Researcher: The target is the putative mRNA interferase YoeB from Fusobacterium: MDNYKWNPDGWREYLNWVAQNKINIVEKIINLIEDILKNGALKGIGKPERLKHTKNKILYSRRIDQYNRLIYGIEAETNKPYFISCIGHYKNLKEILKRVEDIELK

The starting binder is a nanobody, numbered sequentially along its chain: QVQLVESGGGSVQAGGSLRLSCAASGSLSSIDLYGWFRQAPGKEREGVAALEVRSGEEYYANSVKGRFTVSLDNAKNTVYLQMNSLKPEDTALYYCAAIKVSSSSSGTLLVYYYWGQGTQVTVSA

This is the structural model for those sequences.
Amino acid sequence: MDNYKWNPDGWREYLNWVAQNKINIVEKIINLIEDILKNGALKGIGKPERLKHTKNKILYSRRIDQYNRLIYGIEAETNKPYFISCIGHYKNLKEILKRVEDIELK
Amino acid sequence: QVQLVESGGGSVQAGGSLRLSCAASGSLSSIDLYGWFRQAPGKEREGVAALEVRSGEEYYANSVKGRFTVSLDNAKNTVYLQMNSLKPEDTALYYCAAIKVSSSSSGTLLVYYYWGQGTQVTVSA
Repeated sequence: MDNYKWNPDGWREYLNWVAQNKINIVEKIINLIEDILKNGALKGIGKPERLKHTKNKILYSRRIDQYNRLIYGIEAETNKPYFISCIGHYKNLKEILKRVEDIELK
Repeated sequence: QVQLVESGGGSVQAGGSLRLSCAASGSLSSIDLYGWFRQAPGKEREGVAALEVRSGEEYYANSVKGRFTVSLDNAKNTVYLQMNSLKPEDTALYYCAAIKVSSSSSGTLLVYYYWGQGTQVTVSA
């Protein structure tokens, strides 16, 4: 029973951290996801913020470490968190928007 | 509740090949990835290659891409690492891991690694 969803490319990024044995990063991502489920999109750990310049997509970020962010939204149909990316900084916004072009976020 | 037994390690000259095997047993239905990891003296254990059970997606460290191939024989529950074009820097203790990334009964995302005992690979110049 999952209270959240992953974009397939974001999931692959997460599994790559697991495959690399990057335990500190993996555990941080787990803690951020648990915090989002408990406290919602904009309250809690990891300096949550709403991303700017995302056109009609409502997107949020939380800090994993100096170089990496967890990017997510809330799926309109299910009201569940939708995890989009967990590698790199959101300067790759065009790629992030492509991952959710067919997903209704709120 | 998961047991892993590695085999196939040994000594080889640079440029040679080895094939590692990892026989998995126990409660395997919850396993999401099988991975190969290695640890050289004085270094941290690093990921080498992994395979996602459901999708067949493969993951490789940059240092081994094009030289190493991970595979799974579902009938034997055996994971393989084919290592070609071996270099002295590949010398390490190699571990197999079975990895659960699914949520628990409480709905919490978990990561749990079941480790084998390791098999030594030594590559001489």

Modeller: All structures and binding effects discussed here are computed predictions, not measurements.

Researcher: Does p.Leu33Phe, in the binder's CDR1, improve or worsen binding?

Modeller: It worsens predicted binding greatly. Leu33 rests against target Leu15, whereas the mutant has no reliable bound arrangement. The larger, rigid ring may not fit there. The starting design remains our baseline.

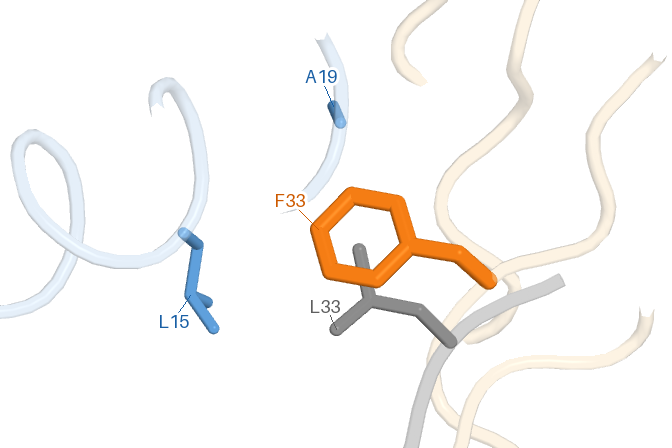
The p.Leu33Phe site, with the old side chain gray, the new one orange, and target Leu15 and Ala19 blue. Only one of the repeated predictions is pictured each time, with dashes for its possible hydrogen bonds; the text counts only contacts that most of the models share.

Researcher: Does p.Leu110Ile/p.Tyr113Lys, in CDR3, hurt binding?

Modeller: Yes, predicted binding falls, so neither is kept. Tyr113 lies against target Val18 and Ile23 and hydrogen-bonds to the Val18 backbone. Lysine trades all that for a hydrogen bond to target Asn21. Binder position 110 loses its faint touch on target Ile30, and binder Val111 leaves target Val26. Losing the ring plausibly matters, but the mutations aren't separated.

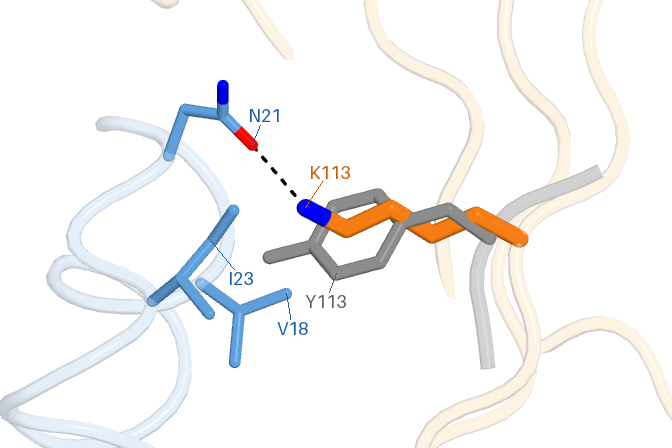
The p.Tyr113Lys site with target Val18, Asn21 and Ile23.

Researcher: What verdict would you give p.Tyr59Trp/p.Leu109Ile?

Modeller: Very unfavourable; modelled binding drops sharply, and the baseline stands. In CDR2, Tyr59 covers target Arg12, Leu15, Asn16 and Ala19, while tryptophan shifts along that helix to Asn16, Ala19 and Gln20. In CDR3, Leu109 meets target Tyr14 and Ile30; isoleucine gives up Tyr14 but adds Tyr4, Ile33 and Glu34. The added contacts apparently don't compensate for those displaced.

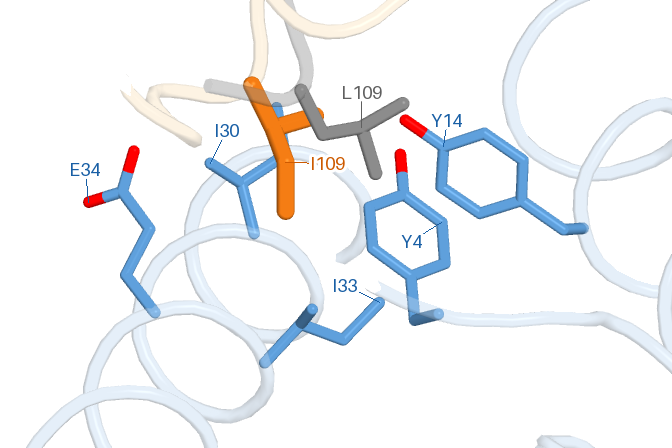
The p.Leu109Ile site with target Tyr4, Tyr14, Ile30, Ile33 and Glu34.

Researcher: Is binding better or worse with p.Ile99Arg/p.Thr108His, both in CDR3?

Modeller: Far worse in the prediction, so both are dropped. Ile99 sits against target Val18 and Thr108 against target Glu34, but the mutant cannot be placed with confidence. Burying a charge beside a valine could be costly, though the histidine may contribute.

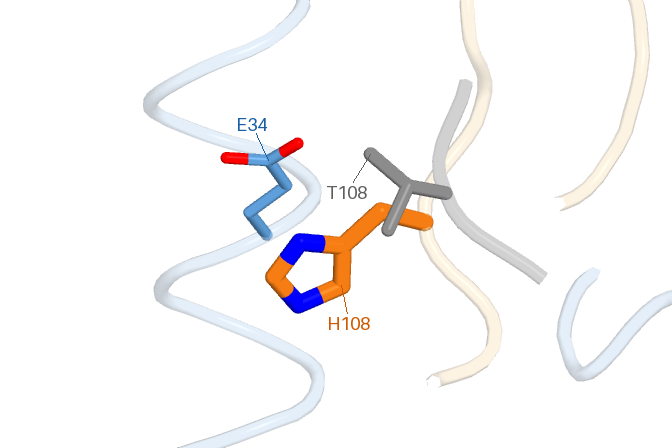
The p.Thr108His site, overlaid on the baseline's pose, with target Glu34.

Researcher: Does p.Leu33Ile/p.Leu109Phe hurt binding?

Modeller: Yes, it is predicted to hurt badly, and neither stays. Ile33 still meets target Leu15. Phe109 keeps target Ile30 but exchanges Tyr14 for Tyr4 and Ile33. Binder Tyr59, Val101 and Val111 also lose target Arg12, Val18 and Val26, respectively, suggesting that the fit is disturbed well beyond the mutated sites.

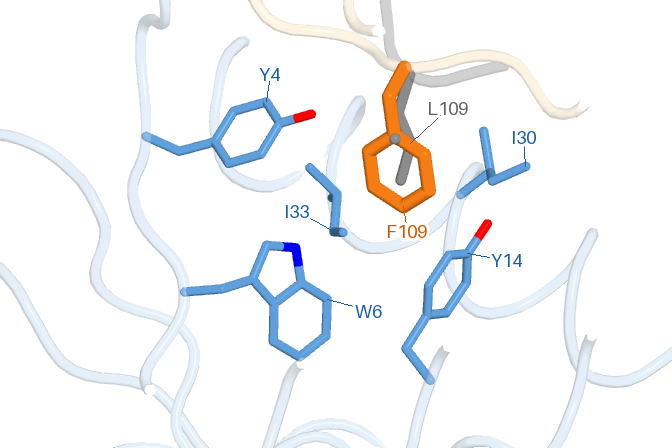
The p.Leu109Phe site with target Tyr4, Trp6, Tyr14, Ile30 and Ile33.

Researcher: What is your verdict on p.Ile99Pro/p.Ser103Ile, in CDR3?

Modeller: Strongly unfavourable for predicted binding; we keep the baseline. There, Ile99 contacts target Val18 and Ser103 grazes target Tyr4. No dependable complex emerges for the mutant. Proline restricts the backbone and removes its amide hydrogen, which might distort the loop, but its effect isn't isolated.

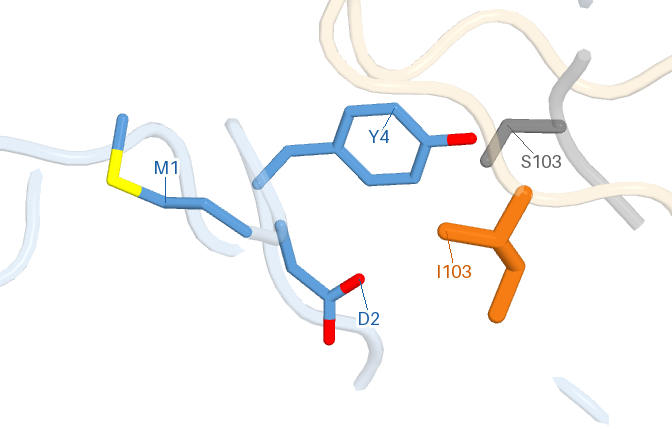
The p.Ser103Ile site with target Met1, Asp2 and Tyr4.

Researcher: Does p.Glu52Ile/p.Leu109Phe improve or worsen binding?

Modeller: It worsens computed binding greatly and is discarded. Glu52, in CDR2, lies against target Leu15, and Leu109 against target Tyr14 and Ile30. The mutant's placement is too uncertain to describe new contacts. Both mutants containing Phe109 fare badly, which casts suspicion on the ring, although each carries another mutation.

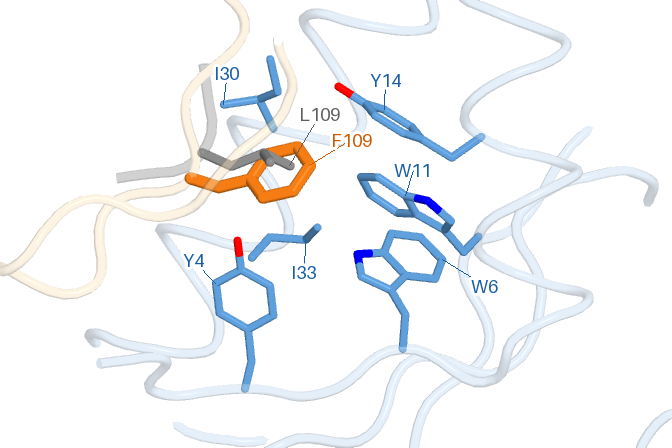
The p.Leu109Phe site with target Tyr4, Trp6, Trp11, Tyr14, Ile30 and Ile33.

Researcher: Does p.Thr108Arg/p.Leu110Ile weaken binding?

Modeller: Yes, expected binding is weaker, so the baseline holds. Arginine keeps threonine's contact with target Glu34, adds a salt bridge to it, hydrogen-bonds to Asn31 and reaches Ile30. However, binder position 110 stops brushing target Ile30, binder Tyr59 loses target Arg12, and binder Val101 loses target Leu15 and Val18. The polar gains may be worth less than that lost packing.

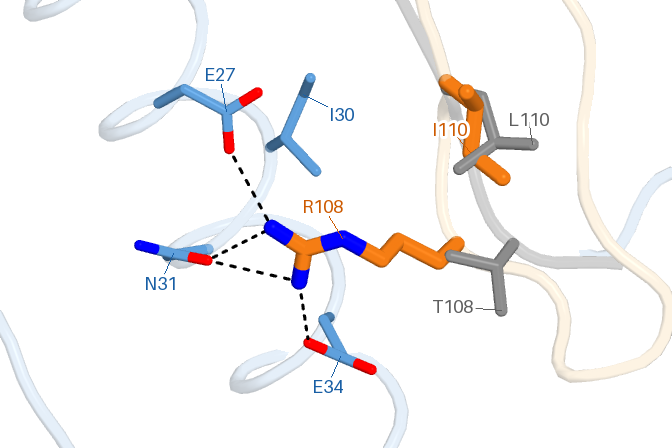
The p.Thr108Arg/p.Leu110Ile sites with target Glu27, Ile30, Asn31 and Glu34.

Researcher: How would you judge p.Glu52Asp/p.Val53Leu, in CDR2?

Modeller: Favourable; predicted binding goes up, and this becomes the baseline. Aspartate keeps the negative charge on a shorter side chain and only skims target Leu15, which glutamate rests against. Neither valine nor leucine at 53 makes lasting contact with the target. The contacts don't explain the gain, and neither mutation can take sole credit.

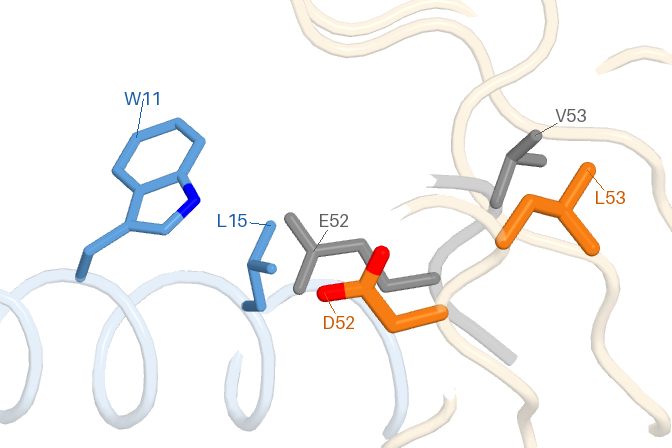
The p.Glu52Asp/p.Val53Leu sites with target Trp11 and Leu15.

Researcher: On that baseline, does p.Leu109Ile alone improve or worsen binding?

Modeller: It worsens modelled binding, so leucine stays. Leu109 now nestles among target Tyr4, Trp11, Tyr14 and Ile30. Isoleucine keeps Tyr4 and Ile30 and gains Ile33, but loses Trp11 and Tyr14, although binder Val101 picks up the latter. Branching nearer the backbone probably suits this aromatic cluster less well.

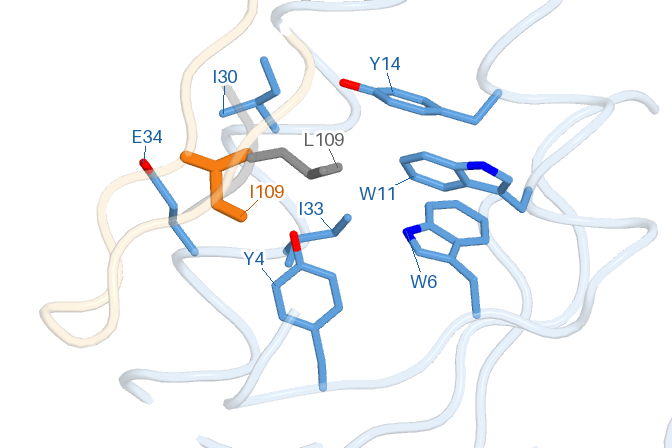
The p.Leu109Ile site with target Tyr4, Trp6, Trp11, Tyr14, Ile30, Ile33 and Glu34.

Researcher: Does p.Val101Ile, in CDR3, hurt binding?

Modeller: Yes, predicted binding declines, and valine is retained. Val101 fits against target Trp11, Leu15 and Val18, while isoleucine only grazes the first two. The backbone hydrogen bond from binder Arg45 to target Asn21 also disappears. One extra carbon may be enough to spoil a snug fit against the helix.

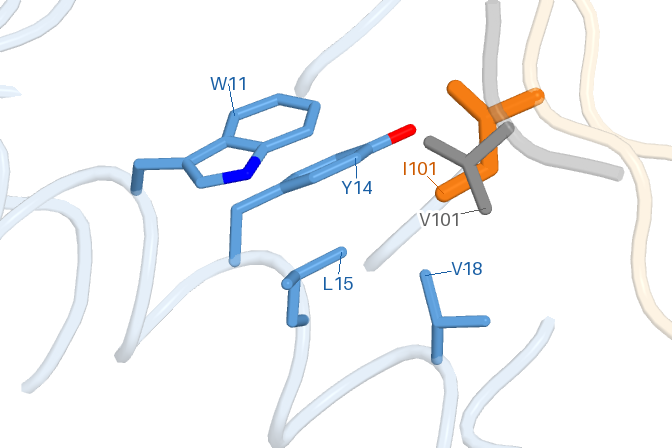
The p.Val101Ile site with target Trp11, Tyr14, Leu15 and Val18.

Researcher: What verdict would you give p.Ile99Phe/p.Ser103Val?

Modeller: Very unfavourable; computed binding falls steeply, and both are set aside. The baseline has Ile99 on target Val18 and Ser103 just reaching target Tyr4, while the mutant finds no convincing bound position. The ring may crowd Val18. Every replacement of Ile99 so far gives this uncertainty, though always alongside a second mutation.

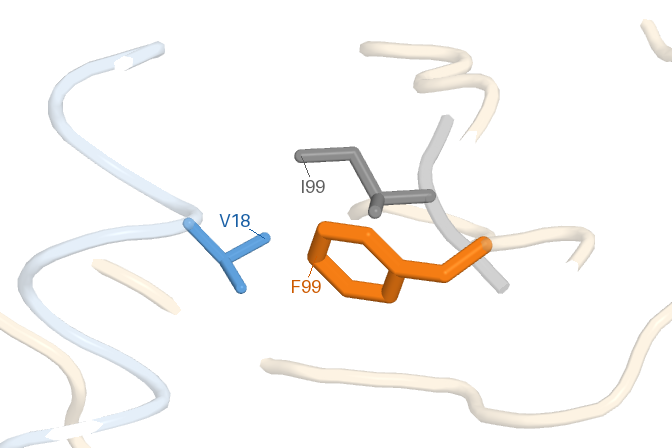
The p.Ile99Phe site with target Val18.

Researcher: Can you tell me whether p.Thr108Leu improves or worsens binding?

Modeller: It improves predicted binding and joins Asp52 and Leu53 in the baseline. Threonine leans on target Glu34, whereas leucine leaves it and lightly touches target Tyr4. So faint a contact doesn't explain the gain. Possibly, removing threonine's branch next to the backbone lets the loop settle more comfortably.

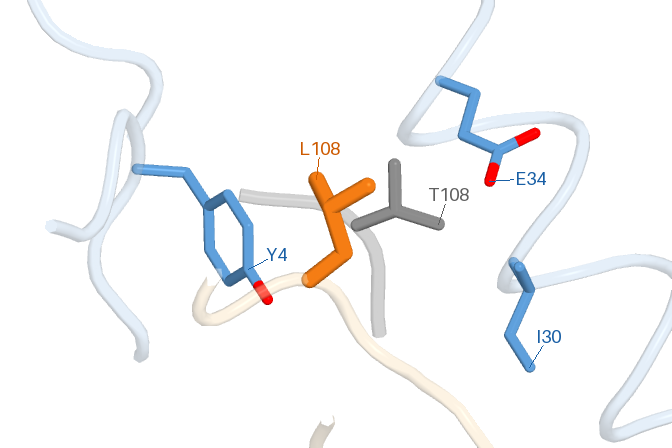
The p.Thr108Leu site with target Tyr4, Ile30 and Glu34.

Researcher: With Leu108 in the binder, does p.Val101Ile hurt binding?

Modeller: Yes, the predicted loss is large, so valine stays. Close packing against target Trp11, Leu15 and Val18 again gives way to glancing contact with Trp11 and Leu15. Binder Leu109 also loses a backbone hydrogen bond that it makes to target Tyr4 in this baseline. The extra bulk may unsettle other parts of CDR3.

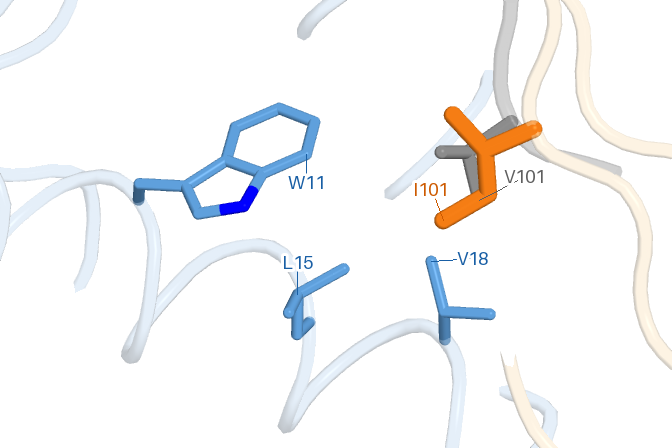
The p.Val101Ile site with target Trp11, Leu15 and Val18.

Researcher: What is your verdict on p.Ser106Arg, in CDR3?

Modeller: Unfavourable; expected binding goes down, and serine is kept. Ser106 hardly reaches target Met1, and arginine makes similarly slight contact with target Asn3. The long, charged side chain gains no firm partner, but these contacts leave the decline unexplained.

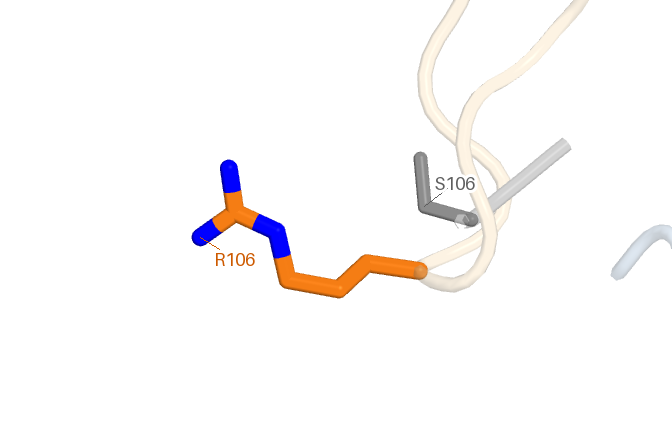
A close-up of the p.Ser106Arg site.

Researcher: Does p.Ile31Thr/p.Val101Ile improve or worsen binding?

Modeller: It worsens predicted binding greatly, and neither is adopted. Position 31, in CDR1, has no stable target contact either way. Ile101 keeps target Trp11 but exchanges Leu15 and Val18 for Tyr14. Binder Leu33 gains target Leu15, Val18 and Ala19, while binder Ala50 and Tyr113 lose their packing with Ala19 and Val18, respectively. Binder Leu109 loses its hydrogen bond to target Tyr4. Since p.Val101Ile alone does comparable harm, it could account for the result.

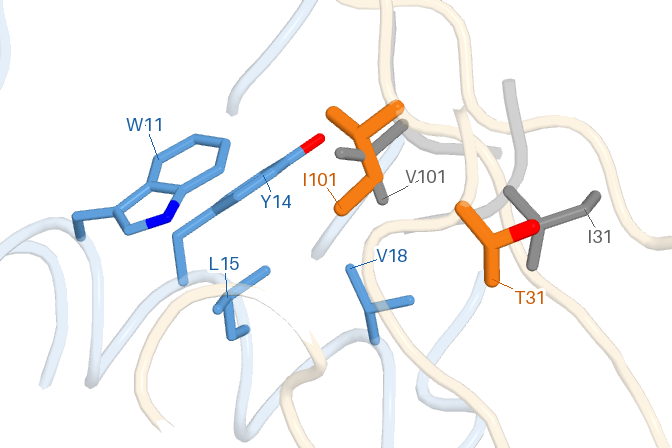
The p.Ile31Thr/p.Val101Ile sites with target Trp11, Tyr14, Leu15 and Val18.

Researcher: Which design comes out best overall?

Modeller: The one carrying p.Glu52Asp/p.Val53Leu/p.Thr108Leu, which has a confidently modelled interface and better predicted binding than the start: QVQLVESGGGSVQAGGSLRLSCAASGSLSSIDLYGWFRQAPGKEREGVAALDLRSGEEYYANSVKGRFTVSLDNAKNTVYLQMNSLKPEDTALYYCAAIKVSSSSSGLLLVYYYWGQGTQVTVSA

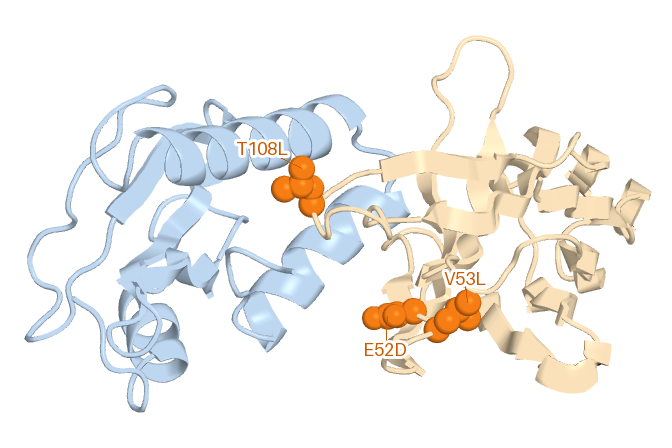
The whole final complex, with the target pale blue, the binder pale orange, and side chains that differ from the start as orange spheres.

Researcher: What does this target want from a binder?

Modeller: The predictions favour closely fitted hydrophobic side chains against its helices. In CDR3, that means a small valine at 101 for target Trp11, Leu15 and Val18, and leucine at 109 for target Trp11, Tyr14 and Ile30. The binder's aliphatic Ile99 and Val111 gather around target Val18, along with Tyr113, which offers both a ring and a hydrogen bond. In CDR2, Tyr59 spans the target helix from Arg12 to Ala19.

Polar contacts surround this packing. Acidic binder Glu57 pairs with target Arg12, and backbone hydrogen bonds link framework Arg45 and Gly47 to target Asn21 and Gln20, and binder Gly107 and Leu109 to target Tyr4.

The predictions also favour binder Asp52 with Leu53, and Leu108, for reasons the contacts leave open. They argue against isoleucine at 101 or 109 and arginine at 106 of the binder, and against phenylalanine at 33. Replacing binder Tyr59, Ile99 or Tyr113, or putting a ring at 109, looks risky too, though that evidence comes only from paired mutations. Preserving the fit around target Trp11, Leu15 and Val18 appears more valuable than adding bulk or new contacts.